# Fitting an antibody to a terminase helical surface

How does an antibody grip helices where greasy side chains lie among amides and charges? Covering hydrophobic surface pays, but polar groups stripped of water need new partners. A site on the terminase small subunit of Phifelvirus FL3 poses this problem.

Target: MAEIISDGEMATSYSRFAFGDKVLIESTNSQISNIKQVHQTKNENLIKYNDFAQRVMYSSNKLLLYFTDEEKYSRLINLINQLQVSLVEISDYSRINIEPFKEKEYYENIVQTEHELSEKISNILVDLRKETTVYLQGKWKIIDSVK

Starting antibody Fv: VH: QVQLQESGAELVRPGASVKLSCKASGYNFTLFYMNWVKQRPGQGLEWIGNIIPKDGTINYNQKFKDKATLTVDKSSNTAYIQLSSPTSEDSAVYYCTRSSLILIYWGQGTTLTVSA VL: DIQLTQSPALMSASPGEKVTMTCSASSSSRKKYWYQQKPRSSPKPWIYLANLLASGVPARFSGSGSGTSYSLTISSMEAEDAATYYCQQMVNNPPTFGGGTKLELK

In silico complex, binder last:
């Protein structure tokens, strides 16, 4: 669980670097050289995003194999599934082509869309941390009551 | 690449139940809602409903709740729509779509003709 | 169901003309989408989230919108742009589509 949360946080950071405020600044008076730099920054950070996203997919799929009682672990399972969906949504988003010579609202929409996608992931990771803490506290209470 | 491959054209008699398929590839089939959309000739598009393959959760447009049954087969990455008691009003092209906030993928469509 | 109203239902444009079509919605959300559909083909995603062009869409296309009014604009009509264009909202369930705008080459 800790690795899933840590790798997920790294993925959101690289997504934000790929689509950050630099897109707005570099693209407002876009020249061919400016648009190449925007695409290069996007591609470099998305390579790192994909690495951490794949780590999360692998670790979370392994974790789901241990949750065979869907009713008992339903909240944790649902959060993991939402996380996997949200990571793929950023991968889908990365396939849009950032066009030169658009209005400021176009580039603001690009940055805002990434922020909404990565914020959804950040909120899921917060909830995963909370649910993991509750689960561990419940297990310790059970162990104490037996001993 | 994401691809949605739909089944071939169908010709059925009124009342003869029919099941259309949509085979998905290029993404994790279990994690995304699969949507179905109806288009009658010369008319617009209507959303029928969706299903998420992981747990089979379905959302129907109330207009279609008694007409359509959505199912999936996770082992073959295939989604299905079954139409009960088809009438001429059900003659249409049926599309499957996988959609998210950003990217939307459509199948090629399946033409259903209901004739006497 | 939430209705999306597209206007005009039918329009013609000569090559080189500027084309604008509109979609009125009851919701002020960026979750508005445009599709291009040619005869015997599936709808193709054309514009995402009010103004983001889908991959392969020519730069002469643009989307805009604020409040409840959204538009698709072609800066200079080309013959291949003749098609039916649909808007869609994905704010509320069920997702709904506009009635379409058929654009013909004059």
């Amino acid at each position: 669980m800790a690795e899933i949360i840590s790798d997920g946080e790294m993925a959101t950071s690289y997504s934000r670097f790929a689509f950050g405020d630099k897109v707005l600044i570099e693209s407002t008076n876009s020249q061919i050289s400016n648009i190449k730099q925007v695409h290069q920054t996007k591609n470099e950070n998305l390579i790192k995003y994909n690495d951490f996203a794949q780590r999360v997919m692998y670790s979370s799929n392994k974790l789901l194999l241990y949750f065979t009682d869907e009713e008992k672990y339903s909240r944790l399972i649902n959060l993991i599934n939402q996380l996997q969906v949200s990571l793929v949504e950023i991968s889908d988003y990365s396939r849009i082509n950032i066009e030169p010579f658009k209005e400021k609202e176009y580039y603001e929409n690009i940055v805002q869309t990434e922020h909404e996608l990565s914020e959804k992931i950040s909120n899921i990771l917060v909830d995963l941390r909370k649910e993991t803490t509750v689960y561990l506290q419940g297990k310790w209470k059970i162990i104490d009551s037996v001993k | 690449q994401v691809q949605l491959q739909e089944s071939g054209a169908e010709l059925v008699r009124p009342g003869a139940s029919v099941k259309l398929s949509c085979k998905a590839s290029g993404y994790n089939f279990t994690l995304f809602y699969m949507n179905w959309v109806k288009q009658r000739p010369g008319q617009g598009l209507e959303w029928i409903g969706n299903i998420i393959p992981k747990d089979g959760t379905i959302n129907y447009n109330q207009k279609f709740k008694d007409k359509a049954t959505l199912t999936v087969d996770k082992s073959s990455n295939t989604a299905y729509i079954q139409l009960s008691s088809p009438t001429s009003e059900d003659s249409a092209v049926y599309y499957c779509t996988r959609s998210s906030l950003i990217l939307i993928y459509w199948g090629q469509g399946t033409t259903l003709t209901v004739s006497a | 169901d939430i209705q999306l109203t597209q206007s005009p239902a039918l329009m013609s444009a000569s090559p080189g003309e500027k084309v604008t079509m509109t979609c009125s919605a009851s919701s002020s959300s960026r979750k508005k989408y445009w599709y291009q559909q040619k005869p015997r083909s599936s709808p193709k995603p054309w514009i995402y989230l009010a103004n983001l062009l889908a991959s392969g869409v020519p730069a002469r296309f643009s989307g805009s919108g604020s409040g409840t009014s959204y538009s698709l604009t072609i800066s200079s009509m080309e013959a291949e742009d003749a098609a039916t264009y649909y808007c869609q909202q994905m704010v509320n369930n069920p997702p709904t589509f506009g009635g379409g705008t058929k654009l013909e080459l004059k």

All structures and outcomes here are computed, and none is confirmed by experiment. Numbering is sequential along each chain. Antibody residues carry VH or VL, and target residues have no prefix. Each mutant is built on the reference, the best design so far.

## Mutant 1

VH K54 touches N81, VL N51 hydrogen-bonds to N109, and VL L52 rests on Y106 and I110. What do VH K54R, VL N51D and VL L52F do to binding?

Result: Predicted binding becomes much weaker. No reliable pose emerges, so contacts cannot explain why.

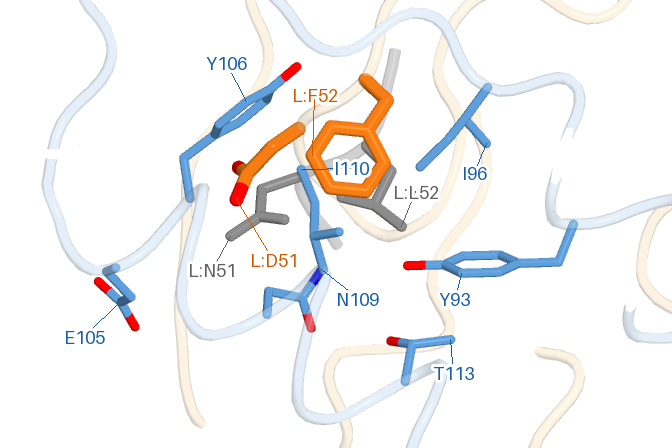
VL L52F and N51D near Y106, N109 and I110, with old side chains gray, new ones orange and target residues blue. These views use one predicted model apiece and draw its polar contacts as dashes; only those that persist from model to model count as bonds in the text.

## Mutant 2

VH F32 meets V88, VH K54 meets N81, and VH L101 meets L117. Do VH F32Y, K54L and L101S push affinity up or down?

Result: Up, by prediction, and this becomes the reference. VH Y32 reaches D92 as well as V88, VH L54 keeps N81, and VH S101 only grazes E89 and L117. The tyrosine's reach may help, though its effect is not isolated.

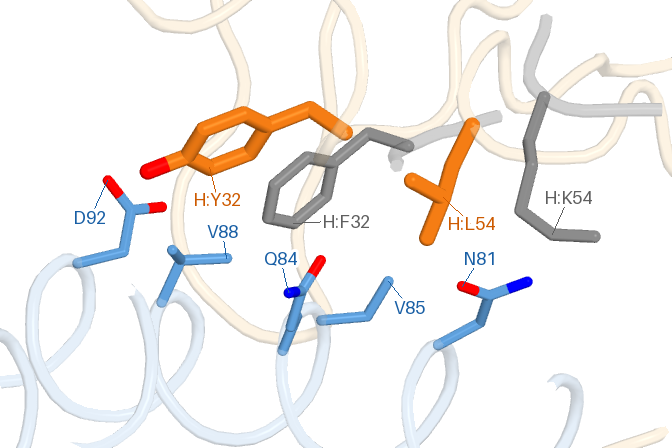
VH F32Y and K54L with N81, V88 and D92.

## Mutant 3

VH S100 hydrogen-bonds to D92, VH S101 grazes E89 and L117, and VL N51 contacts Y106 and N109. With VH S100R, VH S101R and VL N51D, does the antibody bind less or more avidly?

Result: Far less avidly, as modelled, with no dependable pose. Two arginines may crowd this loop despite the target's nearby acids.

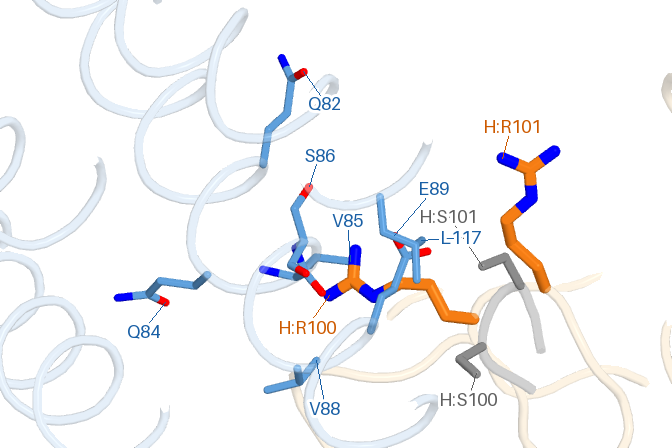
VH S100R and S101R, overlaid on the reference pose, near V85, E89 and L117.

## Mutant 4

The same serines face D92, E89 and L117, while framework residue VL Y48 leans on I96. Are VH S100G, VH S101P and VL Y48R likely to make the antibody stickier?

Result: No, it is predicted to be much less sticky, and its placement is uncertain. Glycine and proline may reshape the loop, and arginine is a poor partner for I96.

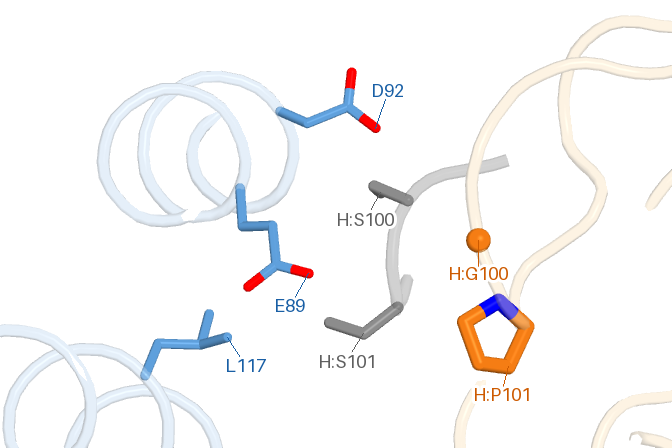
VH S100G and S101P, overlaid on the reference pose, near E89, D92 and L117.

## Mutant 5

VH D55 skims N81, VL N51 contacts Y106 and N109, and VL L52 covers Y106 and I110. Should VH D55N, VL N51F and VL L52H make binding worse?

Result: No, better binding is expected, and all three carry forward. In a shifted pose, VH N55 hydrogen-bonds to N78, VL F51 spreads across E103, E105, Y106 and N109, and VL H52 adds I96. These gains plausibly outweigh losses such as the salt bridge from VH R98 to D92.

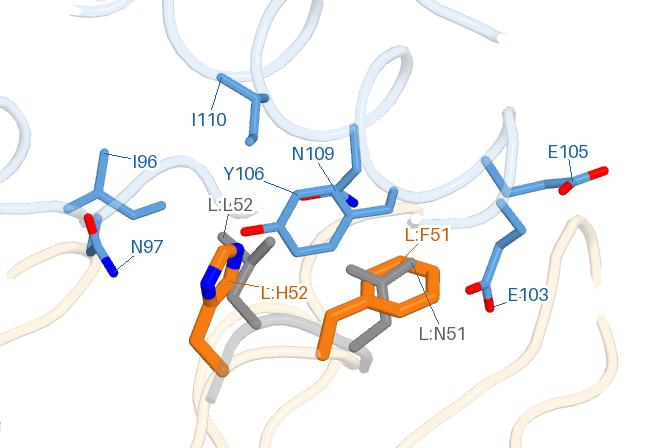
VL N51F and L52H among I96, E103, E105, Y106 and N109.

## Mutant 6

VH L31 touches M57, Q84 and V88, VH G56 has no steady partner, and VH L103 lies against D92 and R95. What consequence do VH L31Y, G56S and L103E have?

Result: Essentially none for predicted binding, so the reference stays. VH Y31 adds a hydrogen bond to N61, and VH S56 remains unengaged. VH E103 pairs with R95 but approaches the like-charged D92, so gains and costs may cancel.

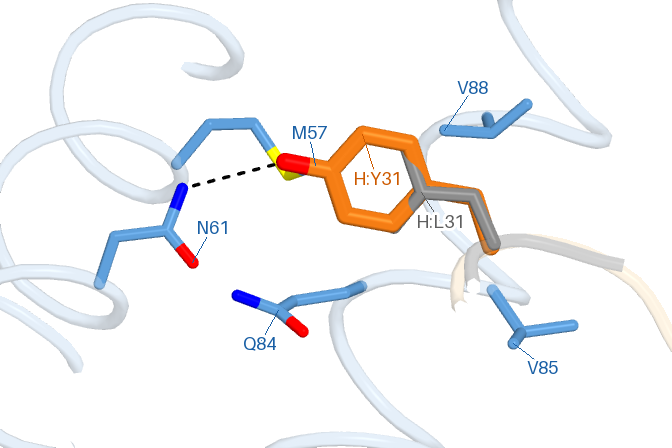
VH L31Y with M57, N61, Q84 and V88.

## Mutant 7

The VH T30 backbone bonds to N81, VH N55 bonds to N78, VH I102 touches D92, Y93 and R95, and VL F51 covers the Y106 patch. Do VH T30S, N55V and I102Y with VL F51T raise or lower affinity?

Result: Computed affinity falls sharply. Both hydrogen bonds disappear, VH Y102 sits on Y93 and I96, and VL T51 reaches only E105 and N109. Losing the ring and the N78 bond may contribute.

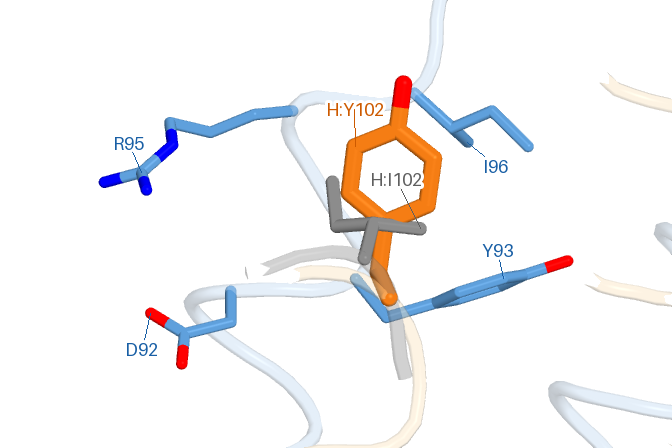
VH I102Y beside D92, Y93, R95 and I96.

## Mutant 8

VH Y32 contacts V88 and D92, VH Y33 contacts V85, and VL F51 spans the Y106 patch. Do VH Y32L, VH Y33Q and VL F51R make binding less or more avid?

Result: Much less avid, by prediction. The pose moves, VH L32 and VL R51 merely brush the target, and VH Q33 disengages. Removing three aromatic rings probably sacrifices too much packing.

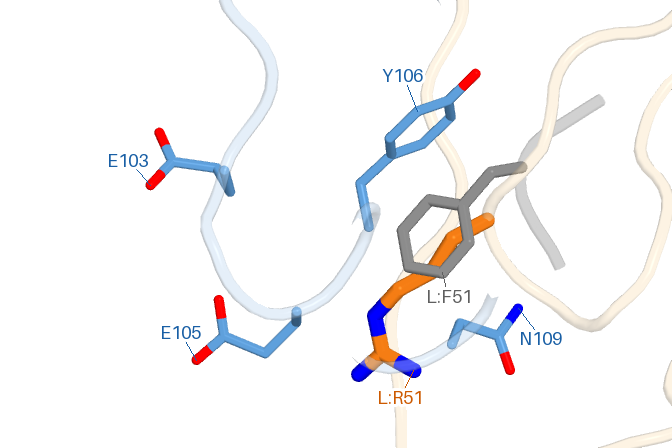
VL F51R near E103, E105, Y106 and N109.

## Mutant 9

VH Y33 rests on V85, VH I52 on N81, Q82 and V85, and VH L54 on L64, I77 and N81. Will VH Y33R, I52L and L54N make the antibody stickier?

Result: No, it is modelled as far less sticky. In an altered pose, VH R33 and VH L52 lose steady contact, and VH N54 hardly reaches N81. Polar replacements may suit this partly greasy patch poorly.

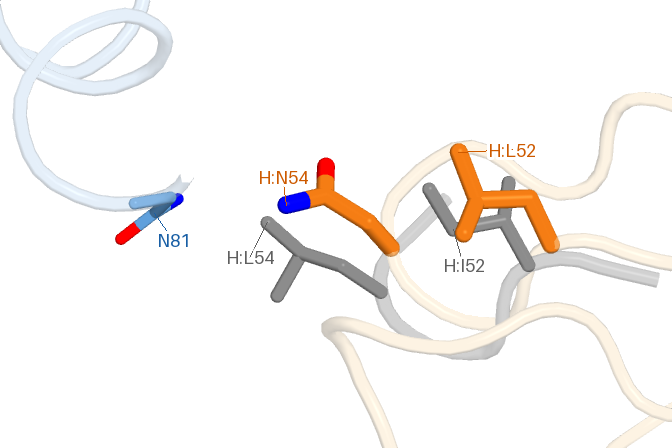
VH I52L and L54N near N81, with the reference overlaid on the new pose.

## Mutant 10

VH T30 bonds to N81, VH L31 touches M57, Q84 and V88, VH N55 bonds to N78, and VL F51 covers the Y106 patch. Should VH T30I, L31V and N55D with VL F51S worsen binding?

Result: Yes, much worse binding is expected. VH I30 loses contact, VH V31 keeps only V88, and VH D55 and VL S51 make glancing contacts. The shorter valine and serine probably leave surface uncovered.

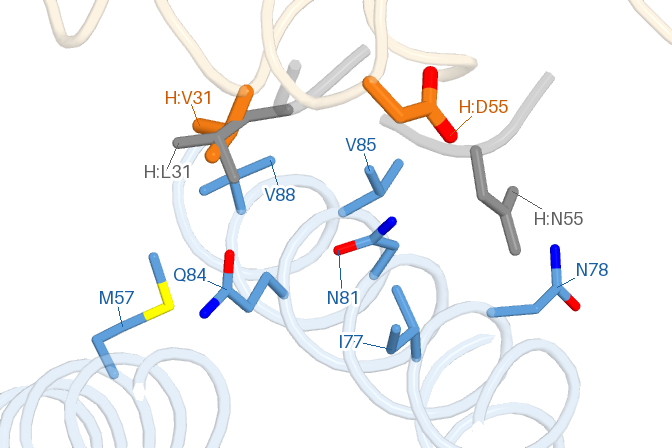
VH L31V and N55D with M57, N78, N81 and V88.

## Mutant 11

VH S100 bonds to D92, VL K31 forms a salt bridge with E116, and VL F51 lies over Y106. How do VH S100Y, VL K31R and VL F51L affect binding?

Result: Predicted binding weakens greatly, leaving no trustworthy pose. Tyrosine may be too large beside D92, but the VL mutations could also be responsible.

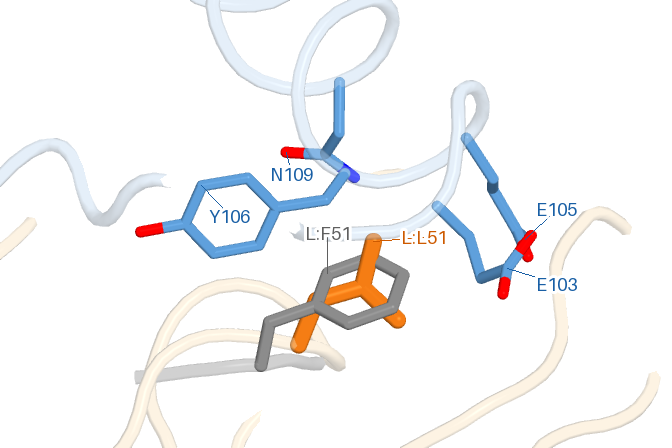
VL F51L with E103, E105, Y106 and N109.

## Mutant 12

VH Y32 and VH S100 bond to D92, VH S101 skims E89, Y93 and L117, and VL R30 contacts N109 and Q112. Which way do VH Y32F, S100N and S101T with VL R30E push affinity?

Result: Steeply down, as computed, with no settled pose. Hydrogen bonding to D92 may suffer, and E116 could repel the new glutamate.

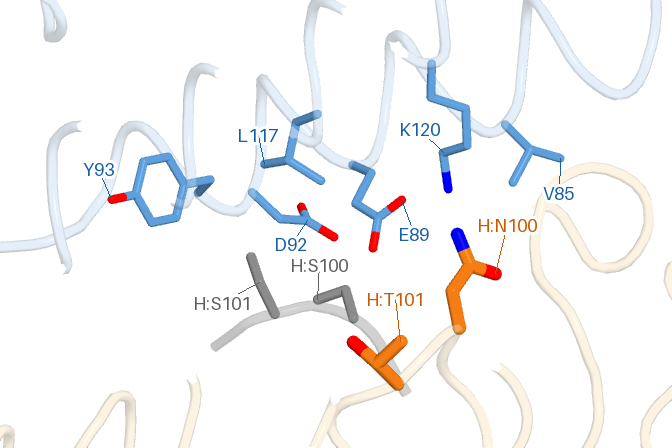
VH S100N and S101T, overlaid on the reference pose, near E89, D92 and Y93.

## Mutant 13

VH L54 touches L64, I77 and N81, VH N55 bonds to N78, and VL F51 spans the Y106 patch. With VH L54I, VH N55D and VL F51S, does the antibody bind less or more avidly?

Result: Less avidly, by prediction. VH I54 keeps only N81, while VH D55 and VL S51 scarcely reach the target. VH R98 regains its salt bridge to D92, apparently too little compensation.

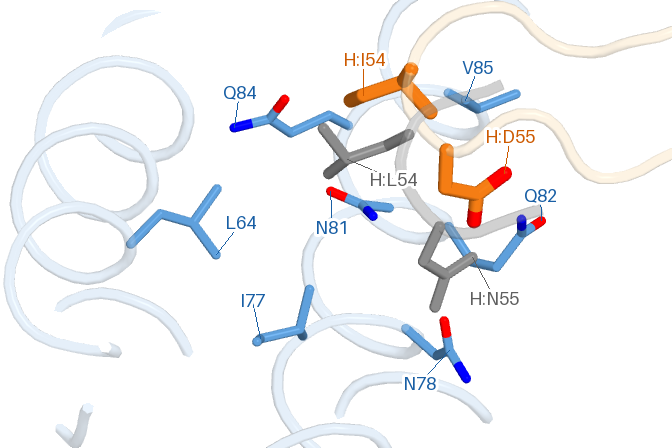
VH L54I and N55D with L64, I77, N78 and N81.

## Mutant 14

VH Y32 contacts V88 and bonds to D92, VH L54 touches L64, I77 and N81, VH L103 meets D92 and R95, and VL K32 has no steady partner. Should VH Y32F, L54V and L103E with VL K32M worsen binding?

Result: No, predicted binding improves, and this becomes the reference. VH F32 keeps its packing without the hydrogen bond, VH V54 retains only N81, and neither VH E103 nor VL M32 makes steady contact. These contacts do not explain the gain. It may be indirect, since VH R98 again pairs with D92 and VH S101 settles against Y93.

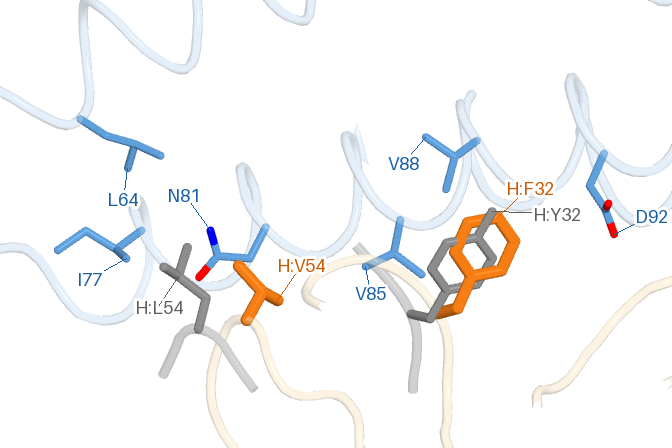
VH Y32F and L54V with N81, V88 and D92.

## What this target wants

Mutant 14 is the best overall, with predicted binding far better than at the start. It carries VH K54V, D55N, L101S and L103E, plus VL K32M, N51F and L52H.

Final design: VH: QVQLQESGAELVRPGASVKLSCKASGYNFTLFYMNWVKQRPGQGLEWIGNIIPVNGTINYNQKFKDKATLTVDKSSNTAYIQLSSPTSEDSAVYYCTRSSSIEIYWGQGTTLTVSA VL: DIQLTQSPALMSASPGEKVTMTCSASSSSRKMYWYQQKPRSSPKPWIYLAFHLASGVPARFSGSGSGTSYSLTISSMEAEDAATYYCQQMVNNPPTFGGGTKLELK

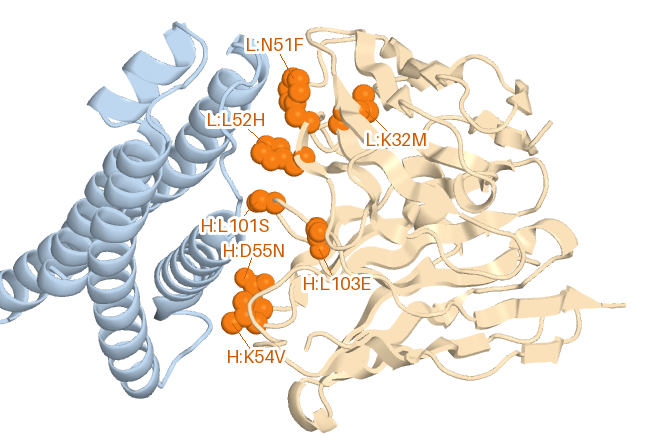
The final complex, with the target pale blue, the antibody pale orange and side chains that differ from the start as orange spheres.

The predictions favor rings at VL 51 and VL 52 over the Y106 patch, a neutral amide at VH 55 facing N78, and a small hydrogen-bonding serine at VH 100 beside D92. Along the helix from N81 to Y93, they favor an aromatic at VH 32 and hydrophobic side chains at VH 31, VH 52, VH 54 and VH 102. Positive charges complete the interface, with VH R98 meeting D92, and VL R30 and VL K31 meeting E116.

They disfavor replacing VH S100, since every such mutant lacks a reliable pose, and giving up VL F51, VH N55 or VH Y33. Because mutations always come in groups, each single-position preference remains an inference.